Researcher: The target is a JDVT-CTERM system CAAX-type protease from Sphaerotilus.

Target sequence: MSSDAWWTTVQLLVIAPVLEEILWRAGLHETLLQRSQWPAARINLAVAFTFALAHGLRTPGSLWAWLTLLPAGYIGLLYQRRRQLLPCIVAHAAMNALWLGVTPSFP

Starting nanobody, numbered sequentially along the chain: QVQLQESGGGLVQAGGSLRLSCAASGSLSMFARLGWYRQAPGKQRELVAVIRLDRTRYADSVKGRFTISRDNAKNTVYLQMDSLRPEDTAVYYCNALKVNLGYSEYWGQGTQVTVSS

Modelled complex:
Amino acid sequence: MSSDAWWTTVQLLVIAPVLEEILWRAGLHETLLQRSQWPAARINLAVAFTFALAHGLRTPGSLWAWLTLLPAGYIGLLYQRRRQLLPCIVAHAAMNALWLGVTPSFP
Amino acid sequence: QVQLQESGGGLVQAGGSLRLSCAASGSLSMFARLGWYRQAPGKQRELVAVIRLDRTRYADSVKGRFTISRDNAKNTVYLQMDSLRPEDTAVYYCNALKVNLGYSEYWGQGTQVTVSS
Repeated sequence: MSSDAWWTTVQLLVIAPVLEEILWRAGLHETLLQRSQWPAARINLAVAFTFALAHGLRTPGSLWAWLTLLPAGYIGLLYQRRRQLLPCIVAHAAMNALWLGVTPSFP
Repeated sequence: QVQLQESGGGLVQAGGSLRLSCAASGSLSMFARLGWYRQAPGKQRELVAVIRLDRTRYADSVKGRFTISRDNAKNTVYLQMDSLRPEDTAVYYCNALKVNLGYSEYWGQGTQVTVSS
């Protein structure tokens, strides 16, 4: 495996999941859970929407960017049940590994 | 925001060669797949060549004639087109795929390649 392929793999399976879950779960999600009067379901939806929006702004006009709402919502439910960052990072990395293994194989 | 810009298209005689370039505004190592597609008038867009991690694949119609490569230092993907045929006439698009909880696809604006007989 070349250094480029190795580095891409590290970015997708380690760096991005760690940094993004820190920002979205430990930062935004936890702050809303501690300070907001909203029901937990609304908080999860709002946090998932901000994730999908950030991806939508990076790929304007791409319907696929909005589909990140679904996995982001699932990880958010996991966070609300566990209140732990590590399971969320692992779930995020596992989903990226699945996409790396399946999606790039489509011609 | 990632942007892809193609260049190197033009008019060339059959049997000639042309090198397309696709400059990315960010690091190529962030993409799980990089590739070239083409669309001839009245036809659907079709895959020409793709790099997935370290592996390349080509459409049967271009195998042995086209070569995809990349230069990570310049954040540029190349398509070397040799032994060009009039059937290769099309708009060529650079494509990049980023994977993060889902699937983000980026396209360039396209560059015209015209092969005259």

Modeller: Every structure and every effect on binding here is computed rather than measured.

Researcher: Is the D54→Y/G102→Y mutant a better binder than the starting design?

Modeller: No, it is predicted to be poorer. In CDR2, D54 hydrogen-bonds to target S2, while G102 in CDR3 only grazes target T68 and W99. The mutant has no reliable pose, so I cannot say what either tyrosine does.

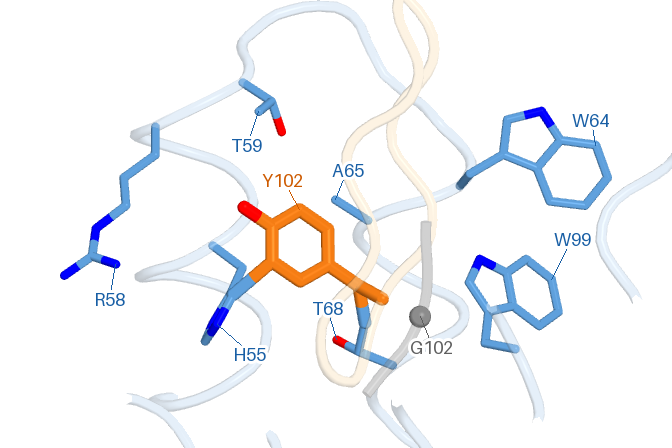
G102→Y near target W64, T68 and W99, with the old side chain gray, the new one orange and target residues blue. The close-ups each come from a single predicted structure, whose polar contacts are dashed; the description keeps to bonds found in a majority of the models.

Researcher: How would you categorise N100→T/L101→T?

Modeller: As affinity-reducing, by prediction. These CDR3 neighbours do different jobs: N100 hydrogen-bonds to target E20, H55, H92 and N96, and L101 nestles against target F51, P71, I75, H92 and M95. The mutant's placement is uncertain, but short, branched threonine could plausibly fall short in either role.

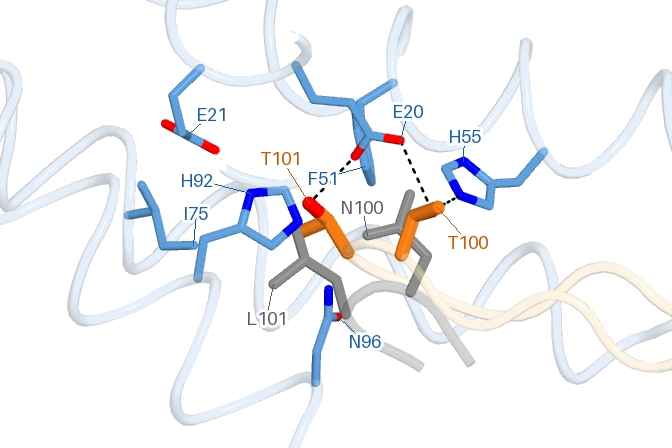
N100→T/L101→T with target E20, F51, H55, I75, H92 and N96.

Researcher: Is the effect of R52→H positive, negative or null?

Modeller: Strongly positive in the model, so it becomes the parent. This CDR2 histidine keeps arginine's hydrogen bond to the target L100 backbone and its contact with P104. It adds packing on target L100 and T103 and a hydrogen bond to T103. Binder R33 and Y37 also gain bonds to the target's C-terminal backbone, suggesting that the compact ring lets this segment settle closer.

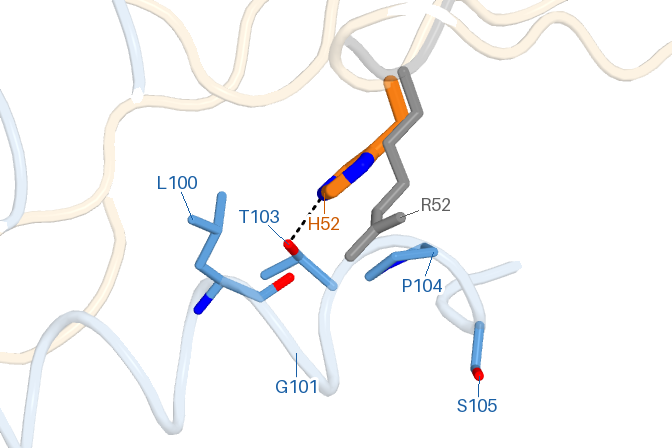
R52→H beside target L100, T103 and P104.

Researcher: Does D54→N/G102→S bind better than that parent?

Modeller: No, it is expected to bind far more weakly. D54 bonds to target S2 and lies against A5, whereas G102 hardly meets target W99. Losing a charge near the target's N-terminus might matter, as might losing glycine's flexibility, but no dependable pose emerges and the two remain unseparated.

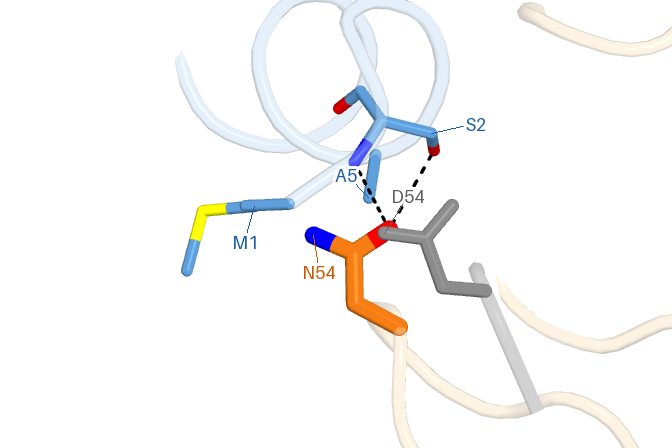
D54→N beside target M1, S2 and A5.

Researcher: Which category does S29→R fall into?

Modeller: Affinity-neutral in the predictions, so the parent stays. This CDR1 position keeps its backbone hydrogen bond to target T8. Arginine gives up serine's bond to target Q11 for a salt bridge with D4 and packing on W7, apparently an even trade.

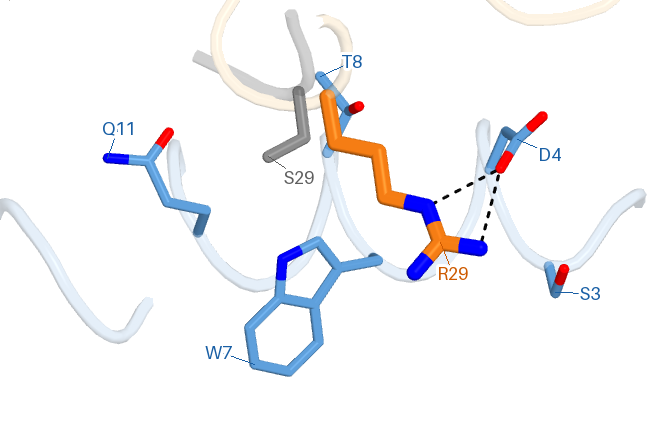
S29→R with target D4, W7, T8 and Q11.

Researcher: What effect does N100→A have?

Modeller: A negative one on computed affinity. The parent's asparagine hydrogen-bonds to target E20 and H92, while alanine merely rests against H55. A methyl group cannot satisfy those polar partners, which probably explains the loss.

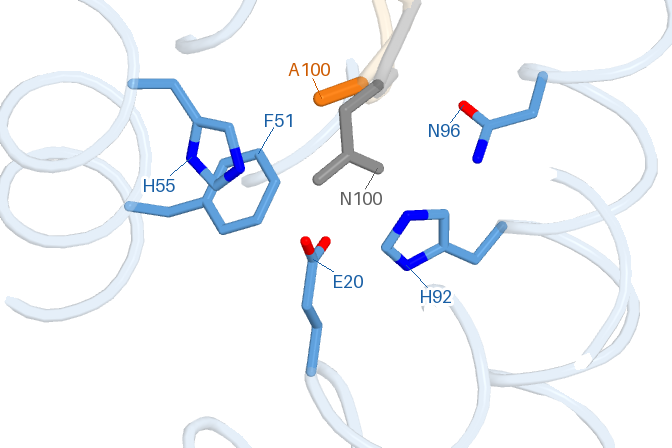
N100→A among target E20, H55, H92 and N96.

Researcher: Would S29→G make a better binder?

Modeller: No, a much poorer one is predicted, with no trustworthy pose. Glycine cannot make serine's side-chain bond to target Q11, but arginine loses that too without harm. Perhaps glycine offers nothing in exchange, or loosens the backbone that bonds to target T8.

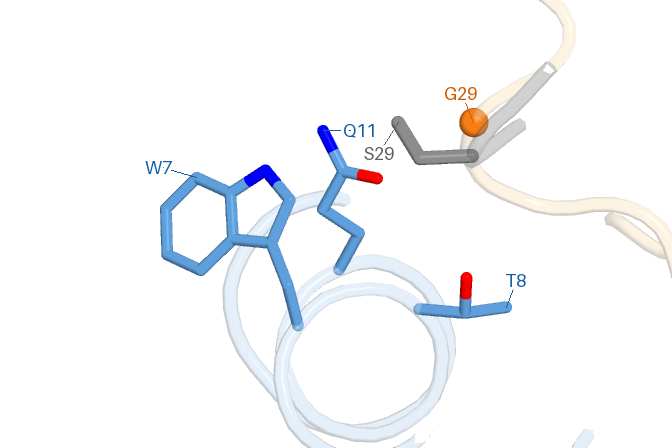
S29→G overlaid on the parent's pose, near target W7, T8 and Q11.

Researcher: How do you classify F31→T/R33→T?

Modeller: As sharply affinity-reducing in the model, which cannot place it with confidence. In CDR1, F31 only brushes target T8, but R33 bonds to the backbone of target T103 and F106 and packs on F106. Threonine lacks that reach, although F31 could also matter by supporting the loop.

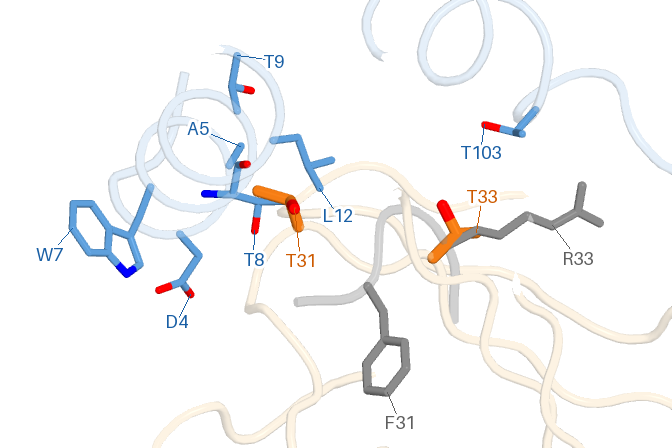
F31→T/R33→T overlaid on the parent's pose, near target T8, L12 and T103.

Researcher: Is R55→D/Y103→P positive, negative or null?

Modeller: Null, as computed, and neither is kept. Position 55 in CDR2 has no lasting target contact either way. In CDR3, proline retains tyrosine's packing on target W99 and F106 and adds W64 and L67. Losses elsewhere, including binder R57's bond to the target F106 backbone, may cancel that gain.

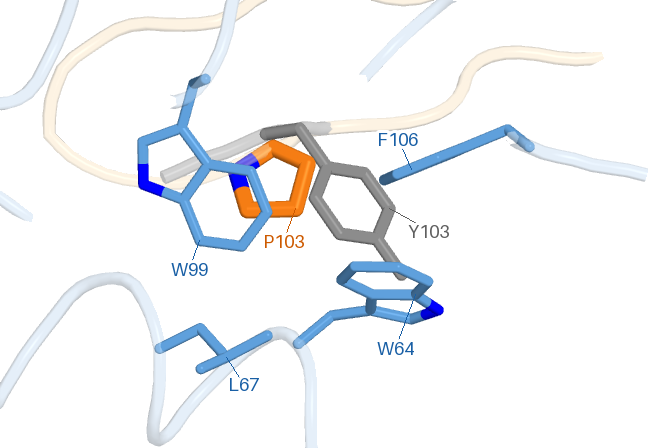
Y103→P with target W64, L67, W99 and F106.

Researcher: Does N100→D/G102→L improve on the parent?

Modeller: Yes, it is the better binder by prediction, and both mutations carry forward. Where glycine scarcely reaches target W99, leucine packs against W64, L67, T68 and W99. Aspartate keeps the hydrogen bond to target H92 and adds one to H55, but replaces the E20 bond with a close like charge. Binder R70 also gains a salt bridge to target D4. Filling the hydrophobic space looks helpful, though neither mutation is tested alone.

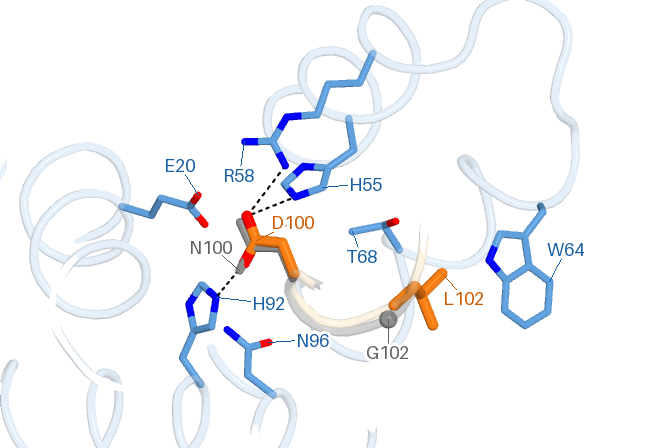
N100→D/G102→L with target E20, H55, W64, T68 and H92.

Researcher: What category fits R33→Y/S104→T?

Modeller: Strongly affinity-reducing, according to the model. Arginine bonds to the backbone of target T103, F106 and P107. Tyrosine instead bonds to that of target L100 and V102 and packs on T103 and P104, while binder H52 loses T103 and R57 loses F106. T104 in CDR3 only firms up a marginal contact with target T59. I suspect the weakened hold on the target's tail, though the pair leaves that unproven.

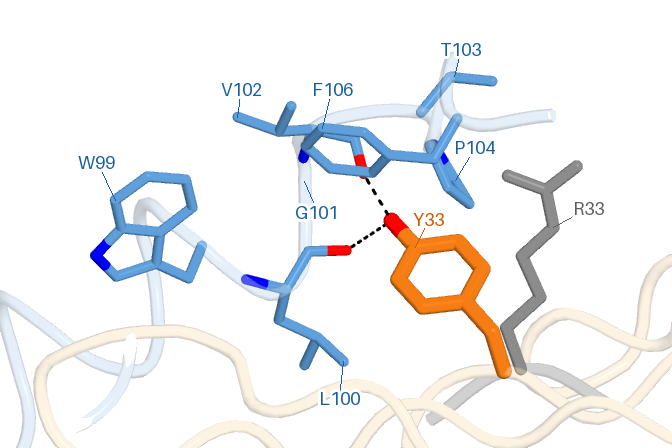
R33→Y beside target L100, V102, T103, P104 and F106.

Researcher: Which way does L53→R/Y103→R move affinity?

Modeller: Steeply down in the predictions, leaving no credible pose. L53 in CDR2 sits against target A5, T8 and L100, and Y103 against target W64, W99 and F106. Both patches are largely nonpolar, so a charge may be costly at either.

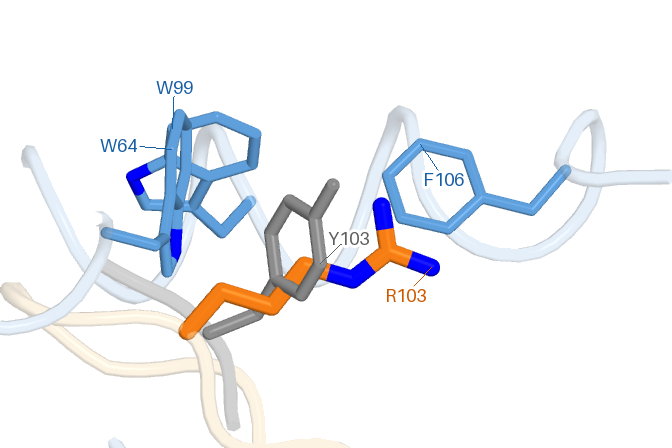
Y103→R overlaid on the parent's pose, with target W64, W99 and F106.

Researcher: Is L53→V a better binder?

Modeller: No, it is modelled as on par, so leucine stays. Valine covers the same target A5, T8 and L100, suggesting that a smaller hydrophobic group suffices. Binder D54 loses its bond to the target S2 backbone without evident cost.

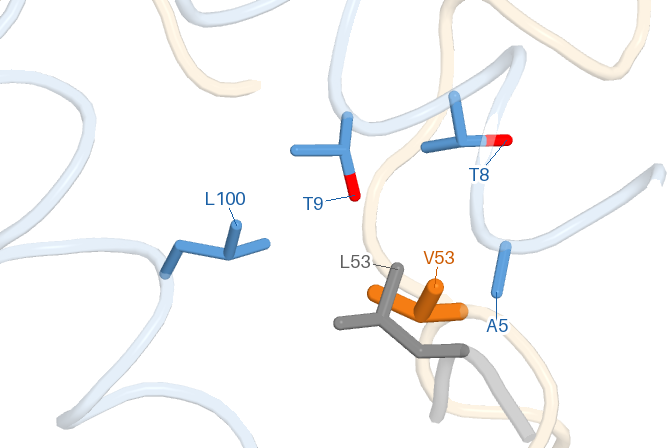
L53→V against target A5, T8 and L100.

Researcher: How would you categorise Y103→R alone?

Modeller: Affinity-reducing, as predicted here. Arginine keeps target W99 but loses the packing on W64 and F106 and the backbone bond to W64. Binder R33 also lets go of target T103 and F106, bonding to P104 instead. Since proline is tolerated in its double mutant, nonpolar coverage seems more important than aromaticity. The drop is smaller than with L53→R included, implying that arginine at 53 does further harm.

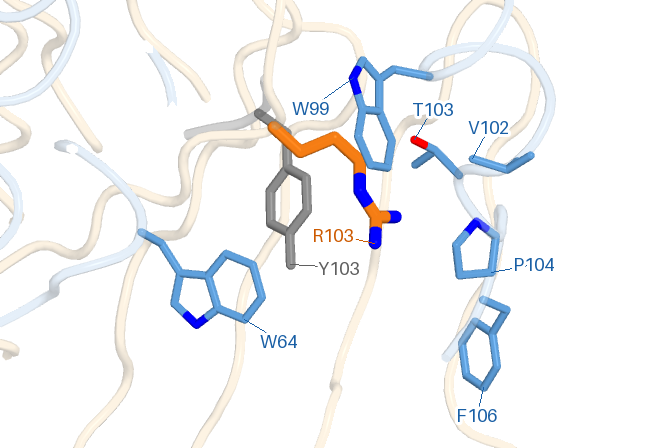
Y103→R with target W64, W99 and F106.

Researcher: What is the effect of F31→N/V99→T?

Modeller: Heavily negative in the calculations, with no settled pose. F31 makes only glancing contact with target T8, while V99 in CDR3 packs on target N96 and W99. Both mutations make a hydrophobic side chain polar, but the contacts cannot tell us which matters.

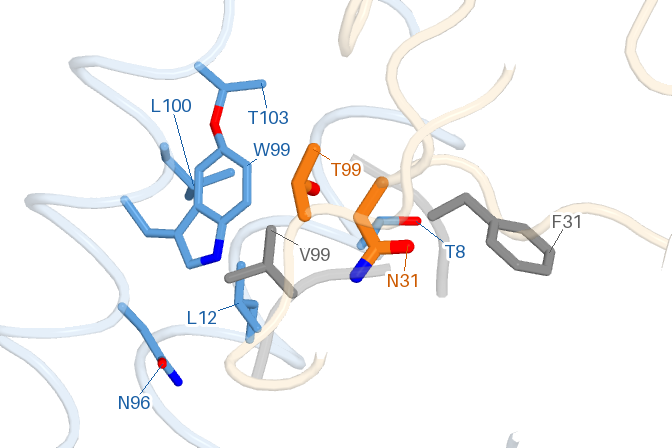
F31→N/V99→T near target T8, L12, N96 and W99.

Researcher: Does A32→P/L97→I beat the parent?

Modeller: Yes, it is predicted to bind better, and both are kept. In CDR1, proline turns alanine's faint contacts with target L12 and L100 into packing, and neighbouring M30 gains target L12 and A16. I97 in CDR3 keeps target F106 but loses T103, and binder R70 and N72 lose polar contacts with target D4. Proline may stiffen CDR1 in a useful shape, but its contribution is not isolated.

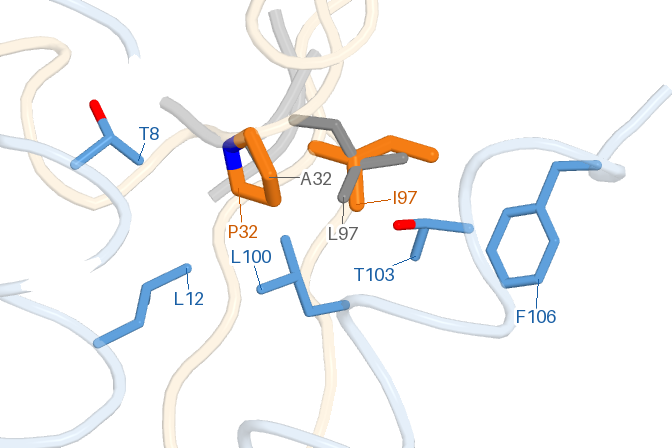
A32→P/L97→I with target L12, L100, T103 and F106.

Researcher: Which design is best overall?

Modeller: That one, carrying A32→P/R52→H/L97→I/N100→D/G102→L. Its modelled interface is confident, and its predicted binding is far better than the starting design's.

Final sequence: QVQLQESGGGLVQAGGSLRLSCAASGSLSMFPRLGWYRQAPGKQRELVAVIHLDRTRYADSVKGRFTISRDNAKNTVYLQMDSLRPEDTAVYYCNAIKVDLLYSEYWGQGTQVTVSS

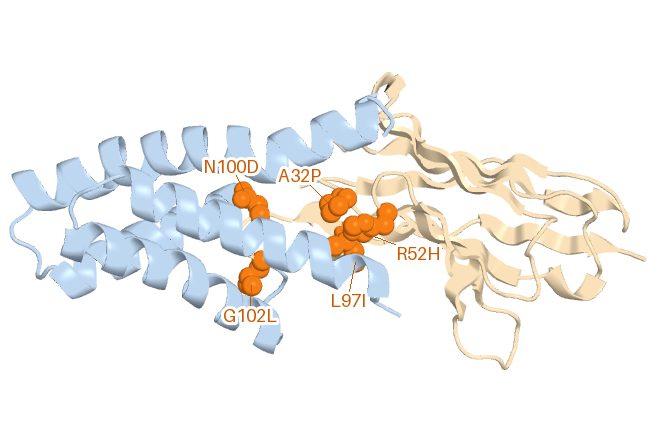
The final complex, with the target pale blue, the binder pale orange and the changed side chains as orange spheres.

Researcher: What does this target want from a binder?

Modeller: The predictions favor a CDR3 with a hydrogen-bonding residue at 100, facing target H55 and H92, amid hydrophobic ones. L101 meets the patch around target F51, I75 and M95, while V99, L102 and a nonpolar group at 103 surround target W99. They also favor holding the target's tail with H52, the clearest single gain, supported by R33, Y37 and R57. Along the target's N-terminal stretch, they favor leucine or valine at 53 and retain P32 and D54.

They disfavor glycine at 29, alanine at 100 and arginine at 103, and probably at 53. Replacing F31, R33, D54, V99 or L101 also looks risky, though that evidence comes only from double mutants.